# Pairing with exposed strands: a minibinder for a Nostoc protein

How do you get a protein's exposed strands to trade water for a partner? Their backbone needs hydrogen bonds, their greasy side chains need cover, and the polar loops nearby need company too. That is the problem posed by our target, a filamentous hemagglutinin N-terminal domain-containing protein from Nostoc sp. Every structure here is predicted, and every outcome is computed from the modelled interface, not measured.

Here is the target, possibly a single domain of the protein: MSLRSWFGHGCHLGLSGLMILVGAIGIQGGLRTSAQVTADPSVGTQVQQIDNTTLDITGGTTVGNTNLFHSFSNFSIPSDQVVNFQNAPTINNILVRVTGRNPSDIQGTLQTQGNANFFLMNPNGIIFGETASLNVNGSFIGTTANAIQFPGGGEFSMTSPVNQLNPLLSVNPSAFLFNQIPSQPVGPIQ

And here is our 65-residue starting minibinder: GRRFEFPFNLNLPGDDEPSRFRIRIEWPDDDDEPRITIKRDDDDDDVDIEVEADRNTLRIRPRRR

Modelled complex:
Amino acid sequence: MSLRSWFGHGCHLGLSGLMILVGAIGIQGGLRTSAQVTADPSVGTQVQQIDNTTLDITGGTTVGNTNLFHSFSNFSIPSDQVVNFQNAPTINNILVRVTGRNPSDIQGTLQTQGNANFFLMNPNGIIFGETASLNVNGSFIGTTANAIQFPGGGEFSMTSPVNQLNPLLSVNPSAFLFNQIPSQPVGPIQ
Amino acid sequence: GRRFEFPFNLNLPGDDEPSRFRIRIEWPDDDDEPRITIKRDDDDDDVDIEVEADRNTLRIRPRRR
């Protein structure tokens, strides 16, 4: 008679489950290094681990040579990490949305290049820990808004696309929108 | 109430050293407005910062002297 468990569960045999878990552990080891900073594919954000302590953020979508948009499903910085945003010197604003369900827990260093203003938008909340460090040359704006509005009706929301040819996204932001889901208020800055 | 404190560093172009600040924000339970304290970690005072905060937005803006 065959083994009593269905091989899909494999839990009674241990050894075959361990071989599958070893493969998954190897993948999760790499994901664990990048799991707190995870780009989503919506605007071409790339996360590159430079060394044990530094992640470089590259790519993204630039509109009008002035606004650089990034999108993450998770964005938190452990206390031993530096997250460094690369940007051309023409960039006036770096606009970051967090589209996942987790708050942004900032315990390490957030760093930018040049004179750009930095916007971090996470409706689930933003936490600044005692070891946080903000190394920014422009303004820093952290918000739990659901969307950033631009003059003329442009919008950078949790779901909106960023068309690099849309001139409404090439100007300075003008407002933040909150509570677009009436039964679920946005989280706080902490 | 709620409170947090963290360093904020400005890396001005052409400057080898950042301007270093310490920002403390406190929310008393019975008040809408936060209490914000800004301290410098060095003697360089050519650049200042303005800090505005409410429950949902923190804004830190460099200001020239």

We compare each candidate with the parent sequence, the best design so far. Residues numbered above 100 are always the target's, and mutations are always the binder's.

## N11->R

We begin in a binder loop, where the backbone of N11 hydrogen-bonds to N137. With arginine here, the candidate ranks lower.

R11 only grazes N115 and N137, and binder F8 loses contact with V136. The long, charged side chain may unsettle this loop in the starting sequence.

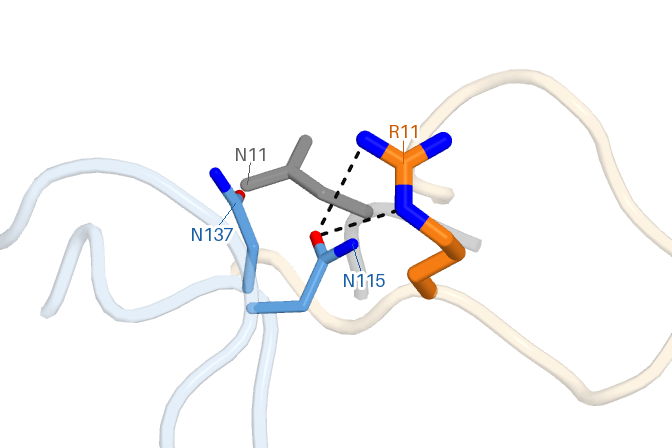
N11->R beside target N115 and N137, with the old side chain gray, the new one orange and target residues blue. Throughout, dashed lines are the polar contacts of just the one model drawn; the text follows the consensus of the predictions, so the two can differ.

## R59->I

In the binder's fifth strand, R59 rests against I141. Isoleucine ranks higher and enters the parent sequence.

I59 keeps that contact, probably as a better match: it is hydrophobic, like its partner, and favors strands. Elsewhere in the binder, L58 reaches F140 and N11 pairs with the V136 backbone, though T57 stops leaning on T143.

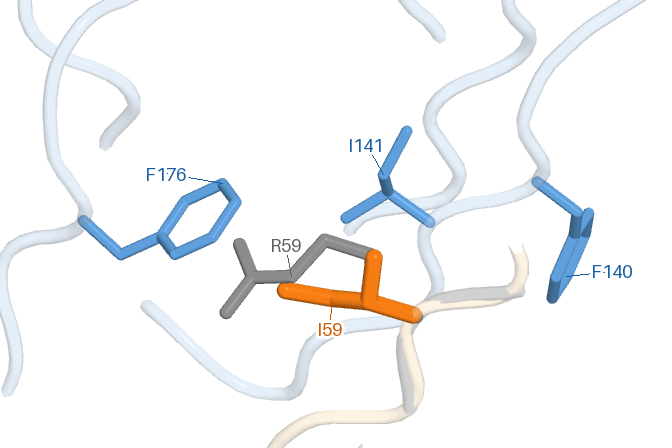
R59->I with target F140, I141 and F176.

## N9->V, N11->Q, N56->L and T57->V

Now consider four polar binder residues. N9 hydrogen-bonds with L134, N135 and V136; N11 with V136 and N137; T57 with T143; and N56 with T143, T144 and G187, while touching F178. Replacing them together ranks far lower.

The prediction cannot place this binder with confidence, so we have no new contacts to read. Losing side-chain hydrogen bonds is a plausible cause, but we cannot single out a mutation.

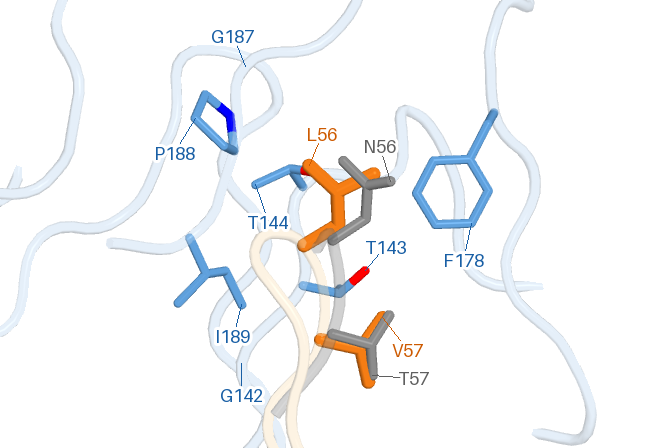
N56->L and T57->V, overlaid on the parent's pose near target T143, T144, F178 and G187.

## F8->L, L10->Q, L12->I and I60->A

Binder F8 covers L134 and V136, L10 meets N137 and G138, L12 brushes N137, and I60 lies against F140. This candidate falls far below the parent sequence.

L8 reaches only L134, and A60 keeps just its backbone pairing with F140. Q10 hydrogen-bonds to the V136 and G138 backbone, while I12 finds no lasting partner. The smaller residues at 8 and 60 may leave hydrophobic surface uncovered.

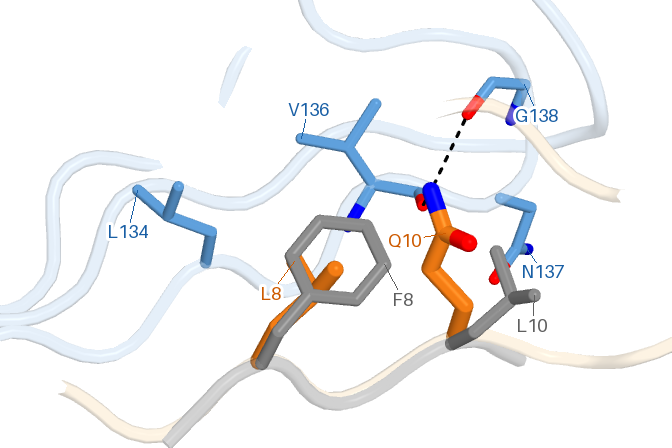
L10->Q and F8->L with target L134, V136, N137 and G138.

## P13->A

In the loop after the binder's first strand, P13 sits against N115. Alanine ranks lower.

A13 scarcely reaches N115, and binder N11 loses its backbone pairing with V136. Proline's rigid ring probably helps hold the loop in place.

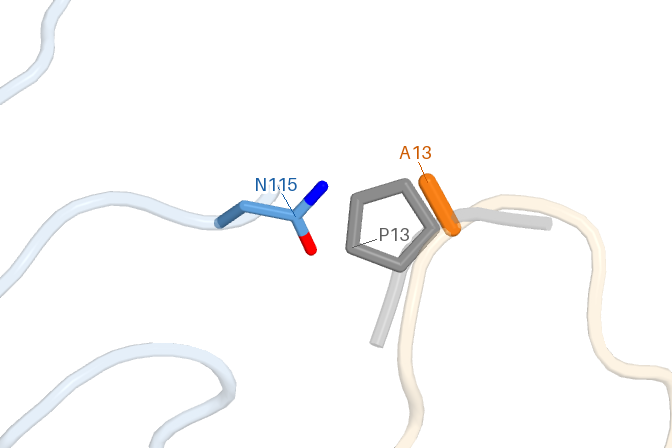
P13->A next to target N115.

## N56->G

What if binder loop residue N56, which engages T143, T144, F178 and G187, loses its side chain? The candidate ranks far lower.

G56 retains the backbone bonds to T143 and T144, but the side-chain bonds to T144 and G187 disappear, along with the F178 contact. Contacts around the first strand slip too. Asparagine appears to anchor this loop, though glycine's flexibility could add to the cost.

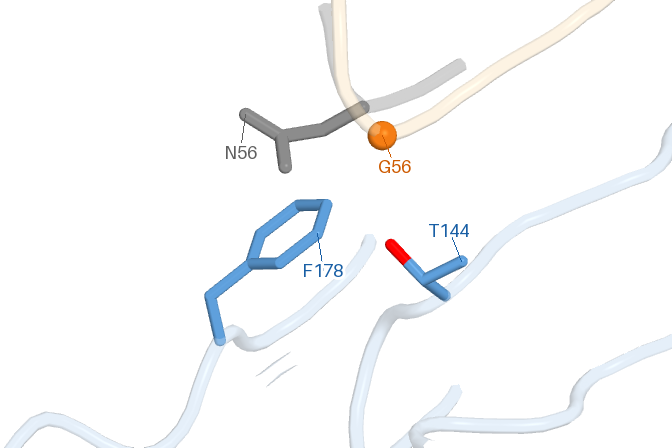
N56->G with target T144 and F178.

## F6->L and L10->T

Back on the binder's first strand, F6 touches A132 and L134, and L10 touches N137 and G138. This pair of mutations ranks far higher, and we carry both forward.

L6 keeps the old partners and adds F128, while T10 hydrogen-bonds to the backbone of V136 and N137. Leucine may fit the hydrophobic patch more easily, and threonine's hydroxyl may suit the exposed backbone. Some contacts elsewhere fade, including binder L58 against F140, and we cannot divide the credit.

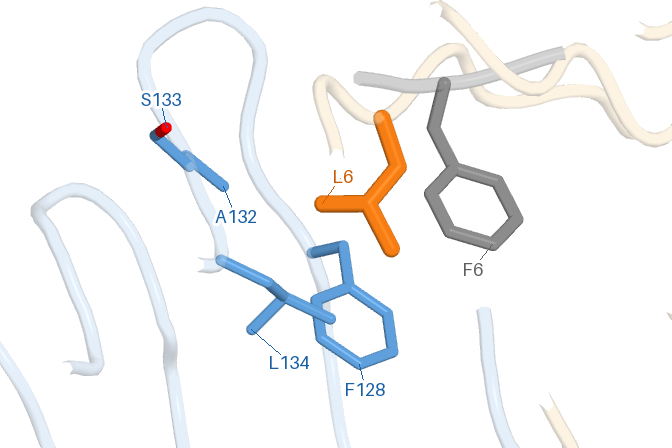
F6->L among target F128, A132, S133 and L134.

## R2->L, N11->V, D29->E and L58->Y

In the binder's loops, R2 hydrogen-bonds to Q190, N11 to N137, and D29 has no stable target contact. Strand residue L58 meets F128 and pairs with G142. The combination ranks far lower.

L2 hardly reaches Q190, V11 adds side-chain contact with N137, and E29 stays uninvolved. Y58 keeps leucine's partners, but binder R55 lets go of P188 and I189. Perhaps the bulkier ring displaces that loop, although tyrosine's effect is not isolated.

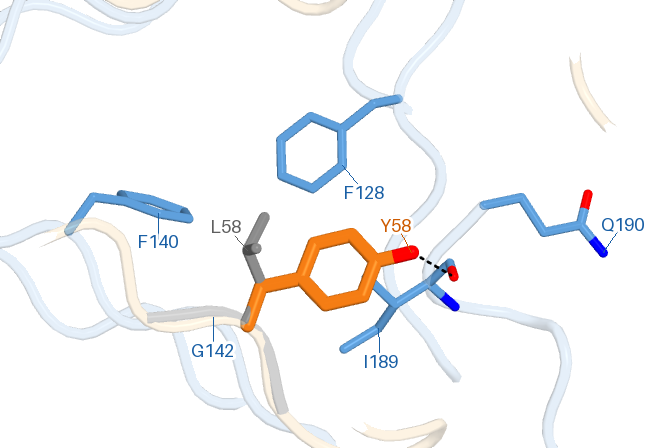
L58->Y with target F128, F140, G142, I189 and Q190.

## R2->Y and R55->P

Both arginines sit in binder loops: R2 bonds to Q190, while R55 touches P188 and pairs with the I189 backbone. Here the ranking drops far below the parent's.

The binder shifts, with Y2 pairing against F178 and P55 making no sustained contact. Proline lacks a backbone NH and restricts the chain, which could explain the lost pairing with I189.

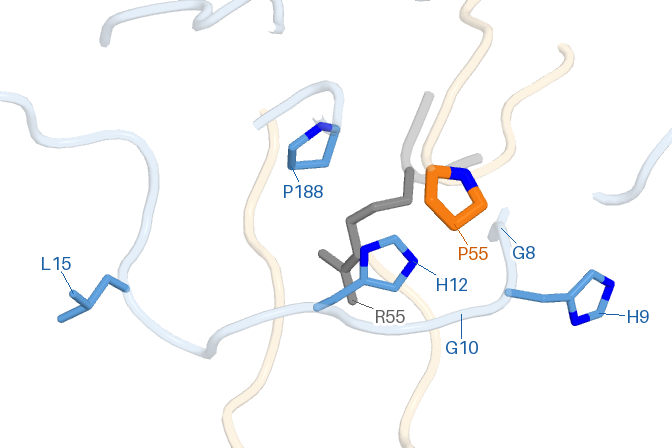
R55->P with the target's G8, H9, G10, H12, L15 and P188.

## F4->Y, P7->T, N11->R and I49->V

Binder F4 lies against F128, I189 and Q190. P7 touches S133 and pairs with L134, N11 bonds to N137, and fourth-strand I49 has no regular target partner. This candidate ranks higher and becomes the parent sequence.

Y4 and R11 preserve those contacts, and V49 remains uninvolved. T7 adds backbone pairing with A132, plausibly because replacing proline frees an NH, and binder R22 now bonds to the E130 backbone. Notice that N11->R ranks lower alone in the starting sequence, so it may be merely a passenger here.

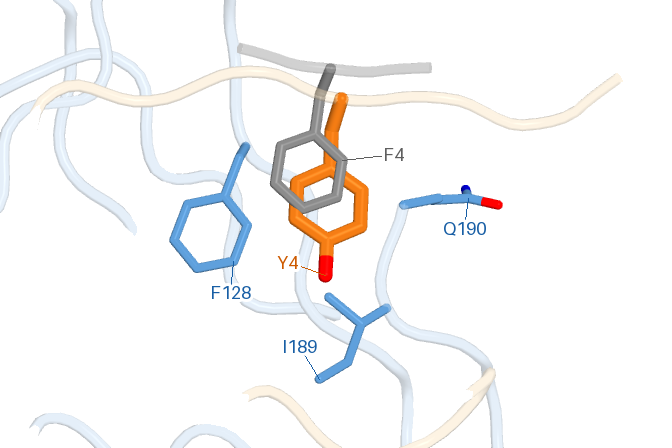
F4->Y against target F128, I189 and Q190.

## Y4->V, T7->Y, R55->Y and L58->Y

Binder Y4 spans F128, I189 and Q190, T7 runs along A132 to L134, R55 pairs with I189, and L58 meets F128 and G142. Together, the mutations rank lower.

Y7 and Y58 keep their predecessors' partners, but the pose moves, V4 touches only F128, and Y55 loses its hold. Disengaging from I189 and Q190 is a likely cost.

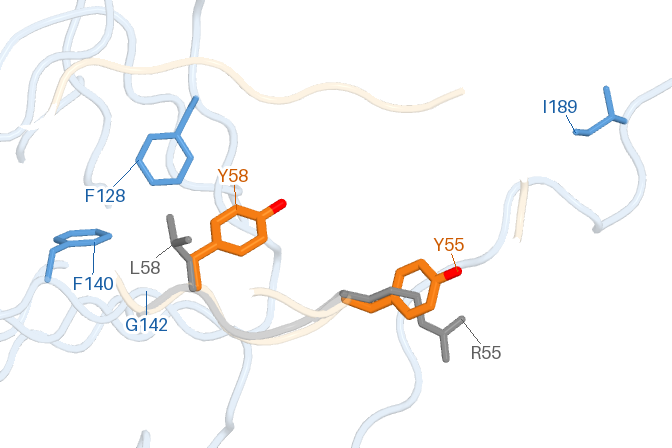
L58->Y and R55->Y with target F128, F140, G142 and I189.

## R2->Y and T57->L

Binder R2 now rests on Q190, while fifth-strand T57 only skims G142, T143, F176, F178 and I189. The result is a lower rank.

Y2 still meets Q190 and L57 settles against F176, but binder F8 loses V136. This candidate alone cannot tell us which mutation is responsible.

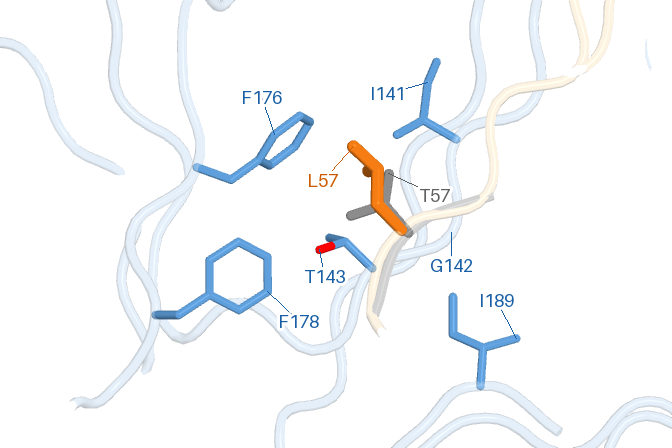
T57->L near target G142, T143, F176, F178 and I189.

## F8->Y and T57->L

Next, the same mutation at the lightly engaged T57 accompanies one at binder F8, which covers L134 and V136. This pair also ranks lower.

L57 again meets F176. Y8 keeps V136 but trades L134 for a hydrogen bond to the G138 backbone. Suspicion falls on the shared leucine.

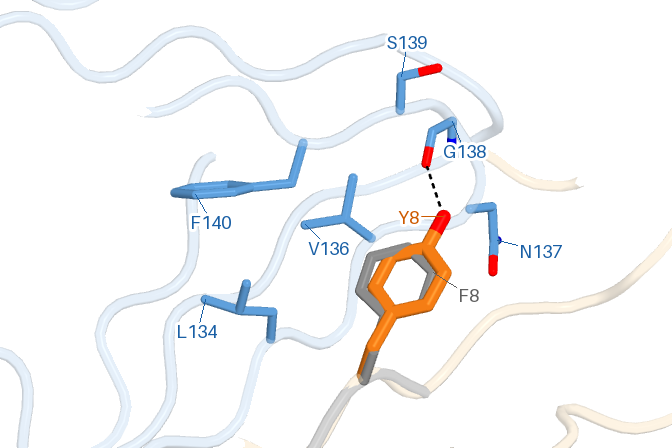
F8->Y near target L134, V136, G138 and F140.

## T57->L

Now we change only binder T57, with its glancing contacts around T143 and F176. Leucine by itself ranks lower.

It gains the F176 contact, while binder F8 loses V136. The contacts don't fully explain this, but threonine's small, branched side chain may support the strand better.

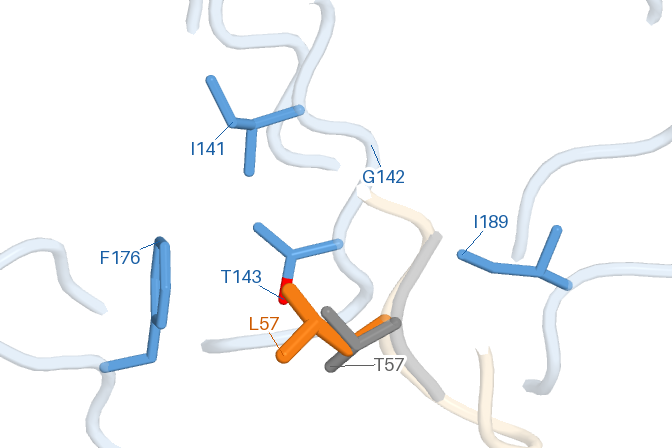
T57->L with target I141, G142, T143, F176 and I189.

## F8->Y

Here we simply add a hydroxyl to binder F8, the ring over L134 and V136. The ranking is essentially unchanged, and the parent sequence keeps phenylalanine.

Y8 touches V136 and hydrogen-bonds to the V136 and G138 backbone, but leaves L134. The polar gain may just offset the hydrophobic loss.

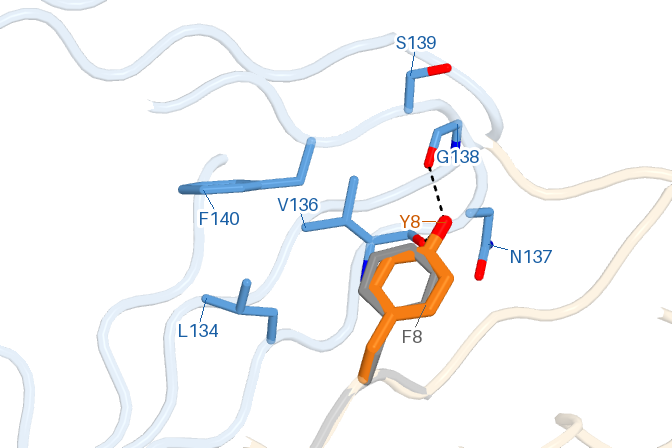
F8->Y alone, near target L134, V136, N137 and G138.

## What this target wants

Our best design carries F4->Y, F6->L, P7->T, L10->T, N11->R, I49->V and R59->I. It ranks far higher than the start, and its interface is predicted with confidence.

Its sequence is: GRRYELTFNTRLPGDDEPSRFRIRIEWPDDDDEPRITIKRDDDDDDVDVEVEADRNTLIIRPRRR

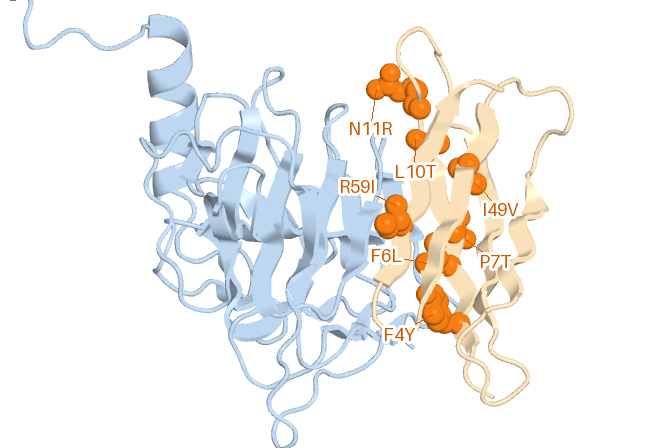
The final complex, with the target pale blue, the binder pale orange and mutated side chains as orange spheres.

The predictions favor a binder whose first strand pairs along A132 to V136 and whose fifth pairs with F140 and G142. On the first, they favor an aromatic ring at 4, leucine at 6 and a ring at 8, together covering F128, L134 and V136. A free backbone NH at 7, asparagine at 9 and threonine at 10 supply hydrogen bonds, though most of this evidence comes from combined mutations.

Around the fifth strand, they favor asparagine at 56 to bridge T144 and G187, threonine over leucine at 57, and isoleucine over arginine at 59. Hydrophobic L58 and I60 cover F128 and F140, while the backbone at 55 holds I189.

They argue against stripping the side chain at 56 or swapping proline 13 for alanine and, less directly, against shrinking 4, 8 or 60, putting tyrosine at 58, or disturbing 55. As position 57 shows us, adding a contact does not guarantee better predicted binding.